# Designing a minibinder against a cupin from Paracandidimonas soli

The target is a quercetin dioxygenase-like cupin family protein from Paracandidimonas soli.

Target sequence: MKSISKLLGILGLAALVPLAQAYDSSKGDFLLQADQLQWEASAKTQRQLVHEDSAYRVKTVRLRIPPNTDLPPHGVKNGYFIATVISGTLQVGFGKTFEDGGLKTLPPGGVFSHPDSQEHYARTGAEPVVLQVTIIEGEKPEQRHAH

Starting binder: MKPIEDLLDHPVTYPPNTSGFVSFDAGDYVVAAAVFRDPRDPGRFNVQLVIYDSDDIDGEPRFKVAADATSLDEARRILERFAEIAERVTA

The predicted pose of the binder on its target:
Amino acid sequence: MKSISKLLGILGLAALVPLAQAYDSSKGDFLLQADQLQWEASAKTQRQLVHEDSAYRVKTVRLRIPPNTDLPPHGVKNGYFIATVISGTLQVGFGKTFEDGGLKTLPPGGVFSHPDSQEHYARTGAEPVVLQVTIIEGEKPEQRHAH
Amino acid sequence: MKPIEDLLDHPVTYPPNTSGFVSFDAGDYVVAAAVFRDPRDPGRFNVQLVIYDSDDIDGEPRFKVAADATSLDEARRILERFAEIAERVTA
């Protein structure tokens, strides 16, 4: 058992390894209807994996947040995300402390993001909210440019 | 585990394609279970169990299993099996 932790350290990028169900862009065109995606349970939300490409380290998910739910401050570590409201109306605020006065209303079509040094928090009303989130992990653009 | 076994006995206010959903703490773990209804076939259900380390709920689950059912009675039987699995995984 002690060697397992060394193997995990050697593999270092397990979060970047594609899941078996992830889309691989070398396999061609991609098209899905909304009702072809299966919802998956998670600790705070329900999720759908829409698309993932391990070569570009990009993942797109849909998140369904239950009604009457507060999500505490969180963010993406060492990466970038963009979130779009697909359905419902989200209240979203920026910061590492949840403050009612900081919430902004974001109806369908609304978009939000922040740097990985920042966090956001959110609230849903009587209706659930579906977000689509694209996440990019890894090296920042200026590091790529310094090539 | 009682919340998983009783999942379908409590009204779900959560909107469509969800027949039941629970999430709760069990020691160093967070356990969630759900029954989703197929939006294309209302007689079909997908039963899920997921388990996270309490300090890593935004990552990949430590354990995940799913099974299909063709009735809520079958879904209940699957939930009984999943409750036994959850007890073993979180022990």

All structures and binding effects here come from computation rather than measurement.

## The binder's sheet and the loop at position 57

When introduced into the binder, Asn46Tyr and Lys64Tyr greatly impair predicted binding. Asn46 only grazes target Gln38, but Lys64 forms a salt bridge with target Glu40, which tyrosine cannot replace. The variant has no reliable pose, and either substitution could be responsible.

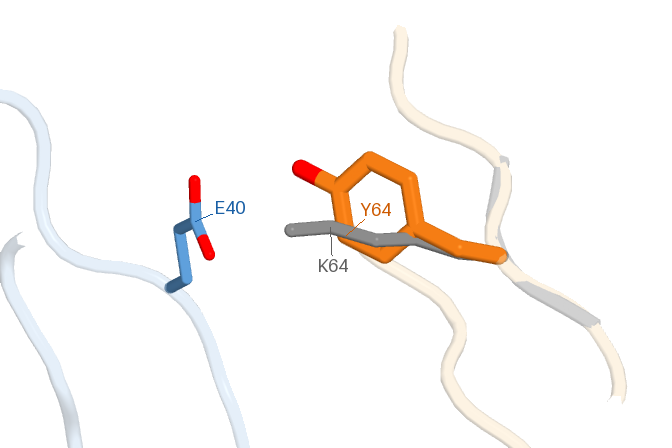
Lys64Tyr overlaid on the earlier pose near Glu40, with the old side chain gray, the new one orange and target residues blue. Dashes in these pictures mark polar contacts in a single prediction; a bond that most other predictions lack is treated as absent in the text.

The Asn46Ser, Ile57Trp variant gains a great deal of predicted affinity and becomes the working design. Ser46 makes no lasting contact. Where Ile57 reaches only target Ala43, tryptophan also covers Lys44, Leu71, Pro72 and His74, and binder Ala32 now meets Ala43. The broad indole is the likelier contributor, though the substitutions arrive together.

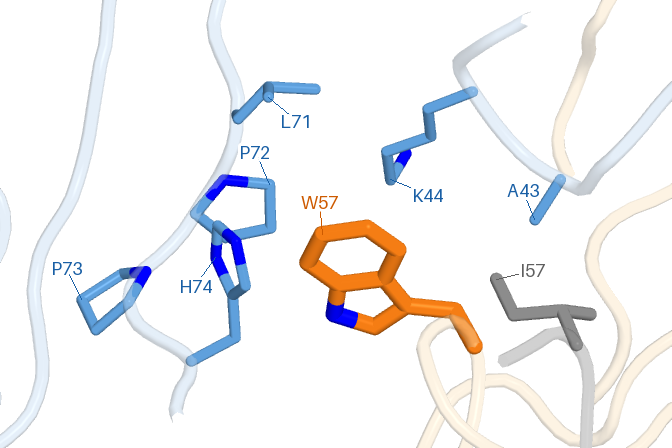
Ile57Trp with target Ala43, Lys44, Leu71, Pro72, Pro73 and His74.

The outcome of Ser23Phe with Trp57Ile is a large predicted loss of binding, with no dependable pose. Phenylalanine cannot make Ser23's hydrogen bond to the backbone of target Ala43, and isoleucine gives up the indole's reach.

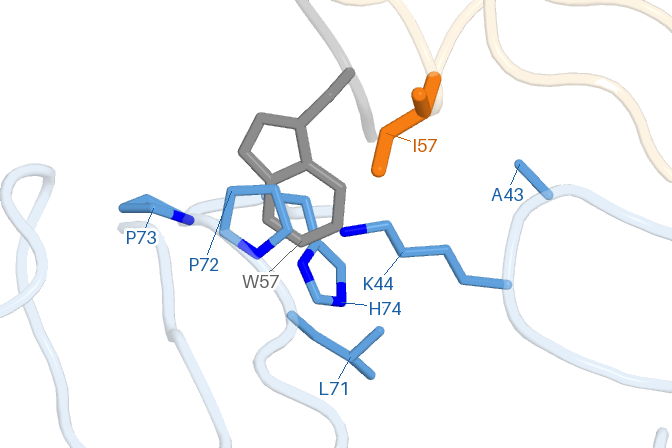
Trp57Ile with target Ala43, Lys44, Leu71, Pro72, Pro73 and His74.

## Aromatic contacts and their neighbours

Together, Tyr14Phe and Ser46Asn impair predicted binding. Tyr14 lies against target Arg64, Pro66, Pro67 and Pro128. In a shifted pose, Phe14 keeps Arg64 but trades the prolines for Trp39 and Gln46, while binder residues 21, 32 and 50 lose contacts. Position 46 stays disengaged. The loss may reflect the shift more than either side chain.

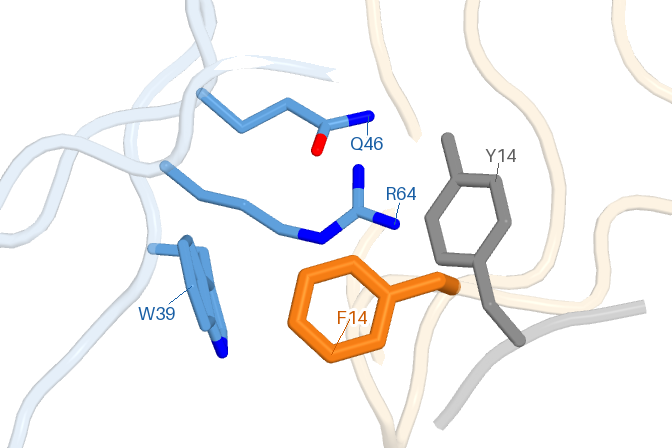
Tyr14Phe near target Trp39, Gln46 and Arg64, with the old binder overlaid on the new pose.

The Tyr52His, Val65Ile variant keeps its predicted affinity, and the working design stands. Tyr52 rests on target Ser42 and Ala43; histidine stays there, hydrogen bonding to Ser42 and the Ala43 backbone. Position 65 loses a faint contact with target Leu13. Binder Glu60 gains a salt bridge to target Lys59 while Trp57 leaves Ala43, so the changes may cancel.

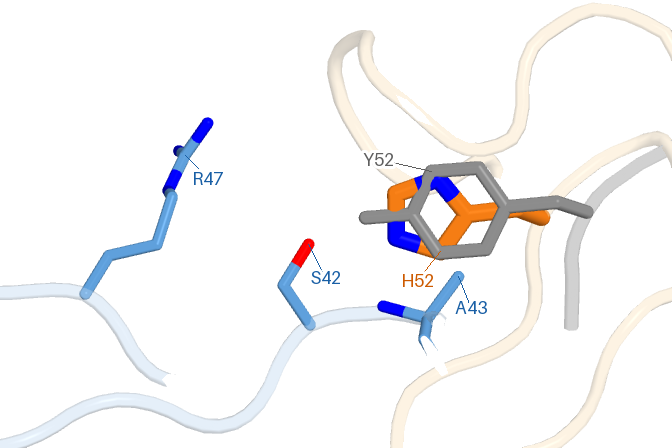
Tyr52His with target Ser42, Ala43 and Arg47.

The outcome of Tyr52Val with Ala66Leu is a steep drop in predicted binding, and the pose becomes uncertain. Valine may be too short to cover target Ser42 and Ala43 as either ring does. Ala66 only brushes target Leu13 and Ala14, so leucine's part is unclear.

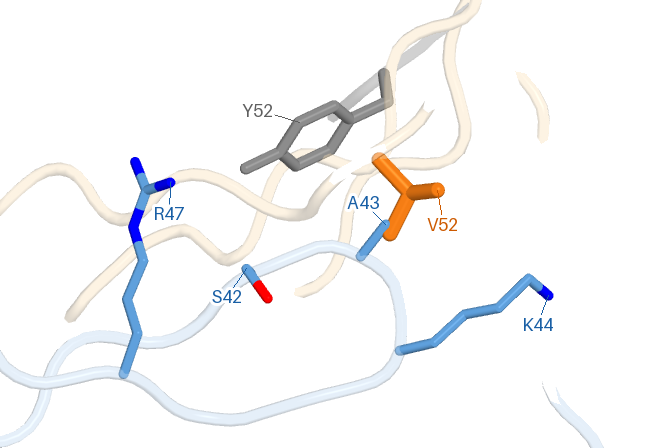
Tyr52Val overlaid on the earlier pose, near target Ser42, Ala43, Lys44 and Arg47.

Introducing Ala32Phe and Asp58Glu severely impairs predicted binding, leaving no trustworthy pose. Ala32 sits against target Ala43, where a phenyl ring plausibly has no room. Glutamate keeps Asp58's charge but lengthens a side chain already touching target His74.

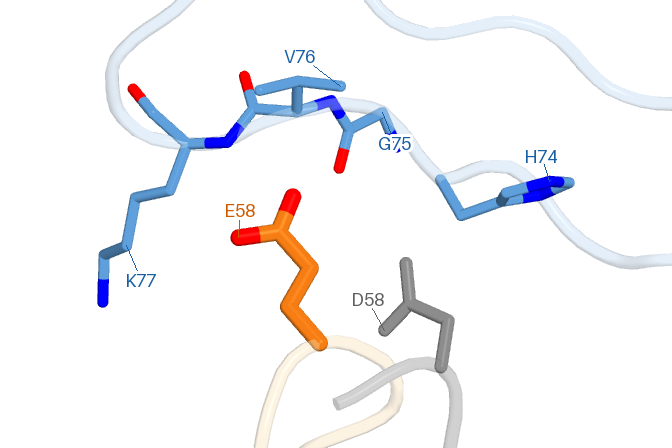
Asp58Glu overlaid on the earlier pose, near target His74, Gly75, Val76 and Lys77.

The Tyr14Asp, Phe36Val variant roughly keeps its predicted affinity and is not carried forward. Asp14 retains target Pro128 and hydrogen bonds to Arg64 through its own backbone. Val36 touches only target Gln38, whereas Phe36 spans Trp39, Glu40, Ala41 and Gln46. The pose shifts, and binder residues 23 and 32 release Ala43. New hydrogen bonds from binder Asn17 and Thr18, and Pro15's contact with Trp39, may compensate.

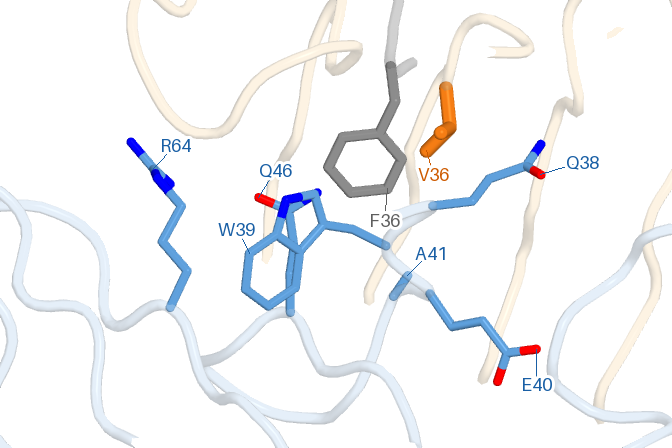
Phe36Val with target Gln38, Trp39, Glu40, Ala41, Gln46 and Arg64.

Pairing Tyr52His with Trp57Ile brings a large predicted loss and no convincing pose. Since His52 is tolerated alongside Ile65, suspicion falls on removing the indole from target Leu71, Pro72 and His74.

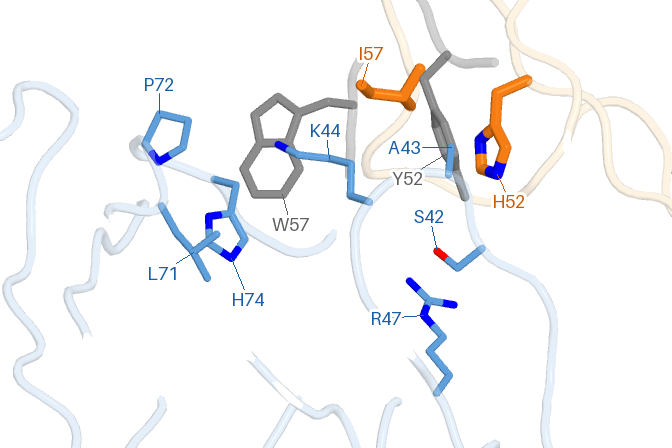
Trp57Ile and Tyr52His with target Ser42, Ala43, Lys44, Arg47, Leu71, Pro72 and His74.

Phe21Ile and Phe36Trp sharply impair predicted binding, and the binder finds no settled position. Both phenylalanines touch target Gln46, with Phe21 also reaching Pro66. Isoleucine may cover too little, or tryptophan may crowd the target's Trp39 to Ala41 stretch.

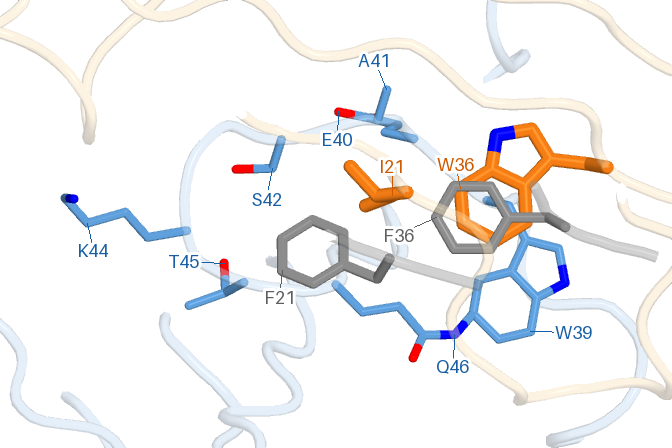
Phe36Trp and Phe21Ile with target Trp39 to Ser42 and Lys44 to Gln46.

## Around the target's Arg64, Ala41 and His74

The Pro15Gln, Ala34Val variant loses much of its predicted affinity. Pro15 leans on target Arg64, whereas glutamine holds no steady contact. Val34 meets target Ala41 more fully than alanine does, but the pose shifts and binder Phe36 loses that same residue, perhaps displaced by the added bulk.

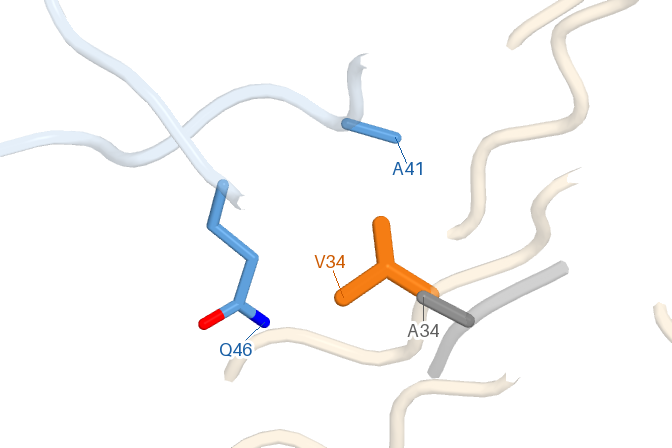
Ala34Val with target Ala41 and Gln46.

The outcome of Arg40Asn with Asp58Lys is a large loss of predicted binding, without a reliable pose. Arg40 only skims target Asp35 and Gln38. Lysine reverses the charge beside target His74 and, like glutamate, is longer than aspartate, so length may matter here.

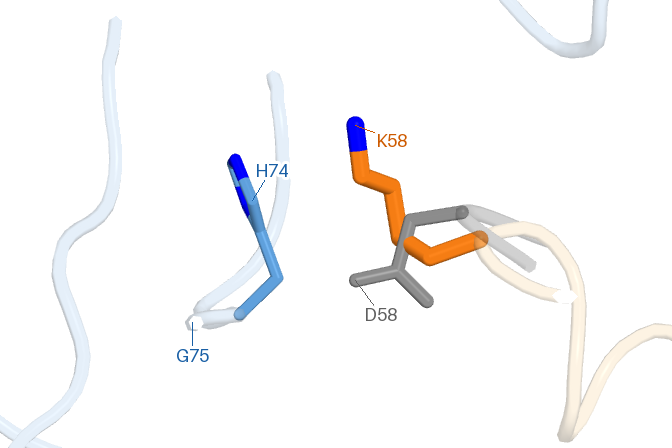
Asp58Lys with target His74 and Gly75.

Introduced together, Pro15Asp and Ser46Asn improve predicted binding, giving a new working design. Asp15 keeps proline's contact with target Arg64 and adds a salt bridge, while Asn46 just reaches target Gln38. As the pose shifts, binder Phe21 gains target Ala41, Ala32 loses Ala43, and Ser23's hydrogen bond moves to the Lys44 backbone. The charge pair is the probable benefit, though it is not isolated.

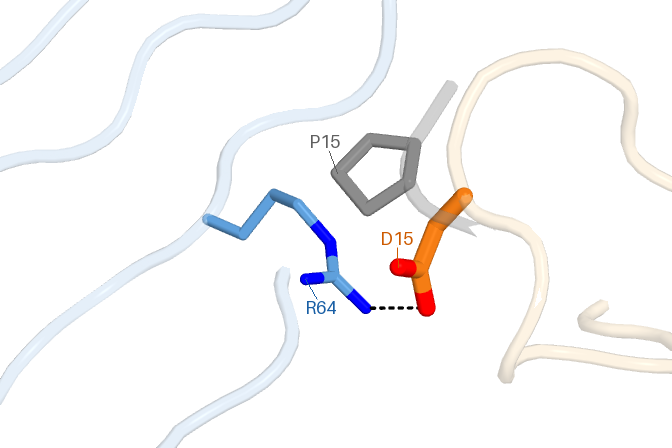
Pro15Asp with target Arg64.

## The target's prolines and the strand beside them

The Tyr14Phe, Ala66Phe variant gains predicted affinity and becomes the working design. Phe14 gives up the hydrogen bond to target Gln46 but still touches it, and this time keeps Arg64 and all three prolines. Phe66 reaches target Leu19 and Glu40, where alanine has no steady partner. Binder Ala32 gains target Ser42, while Phe36 and Val50 lose contacts. Given Phe14's earlier showing, the new surface at position 66 is the likelier cause.

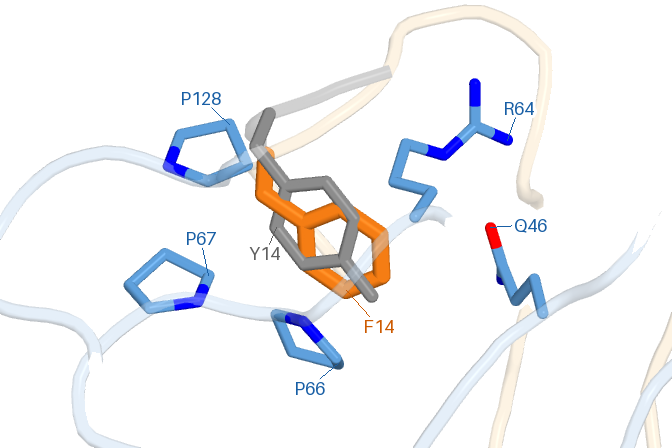
Tyr14Phe with target Gln46, Arg64, Pro66, Pro67 and Pro128.

The outcome of Phe21Trp with Trp57Ile is no real change in predicted binding, so the working design stays. Trp21 loses target Ala41, keeps Lys44, Thr45, Gln46 and Pro66, and hydrogen bonds to the Ser42 backbone. Ile57 gives up target Pro72 and His74 but holds Ala43, and its backbone bonds to Arg47. These new bonds may offset the lost packing, so Trp57 appears dispensable in some settings.

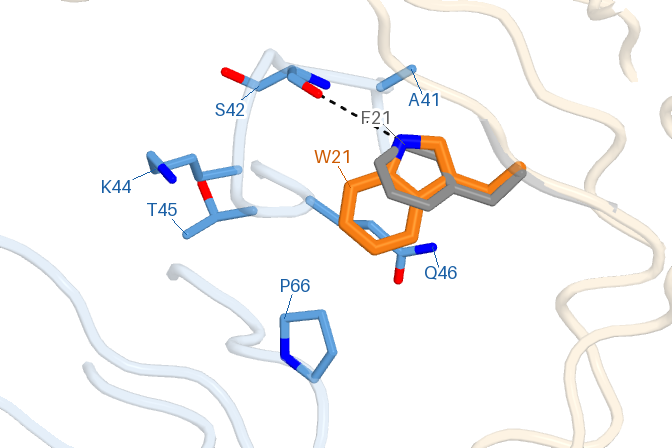
Phe21Trp near target Ala41, Ser42, Lys44, Thr45, Gln46 and Pro66, with the old binder overlaid on the new pose.

Combined, Phe21Trp and Ser23Phe greatly impair predicted binding and leave the pose undefined. Trp21 is tolerated in the previous trial, whereas both Phe23 variants fare badly. Replacing the small hydroxyl that bonds to the target's Lys44 backbone is the likely problem, although two adjacent bulky rings could also clash.

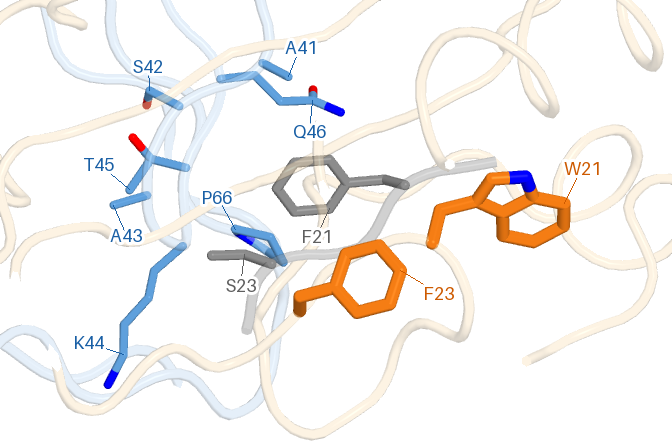
Phe21Trp and Ser23Phe overlaid on the earlier pose, near target Ala41 to Gln46 and Pro66.

## What the target asks of a binder

The best design carries Tyr14Phe, Pro15Asp, Ile57Trp and Ala66Phe, with Asn46 restored. It is predicted to bind far better than the starting binder, with a confidently modelled interface.

Final binder: MKPIEDLLDHPVTFDPNTSGFVSFDAGDYVVAAAVFRDPRDPGRFNVQLVIYDSDDWDGEPRFKVFADATSLDEARRILERFAEIAERVTA

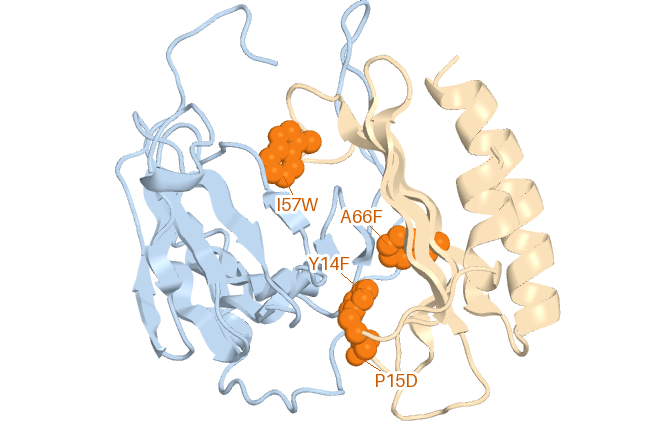
The final complex, with the target pale blue, the binder pale orange and side chains that differ from the start as orange spheres.

The predictions favor a binder that follows the target from Trp39 to Gln46, using rings at binder positions 21, 36 and 52 and hydrogen bonds from Ser23 and Gln48 to the target backbone. Around this core they favor Trp57 against target Pro72 and His74, Phe66 against Leu19 and Glu40, and an aromatic residue at 14 against the prolines, although positions 14, 36 and 57 accept smaller residues when other contacts form. Charges are best paired: binder Asp15 with target Arg64, Lys64 with Glu40, and Glu60 with Lys59.

With the caution that every substitution is tested in a pair, the predictions argue against added bulk at binder positions 23, 32 and 34, longer side chains at 58, small branched replacements for the rings at 21 and 52, and removing the positive charge at 64.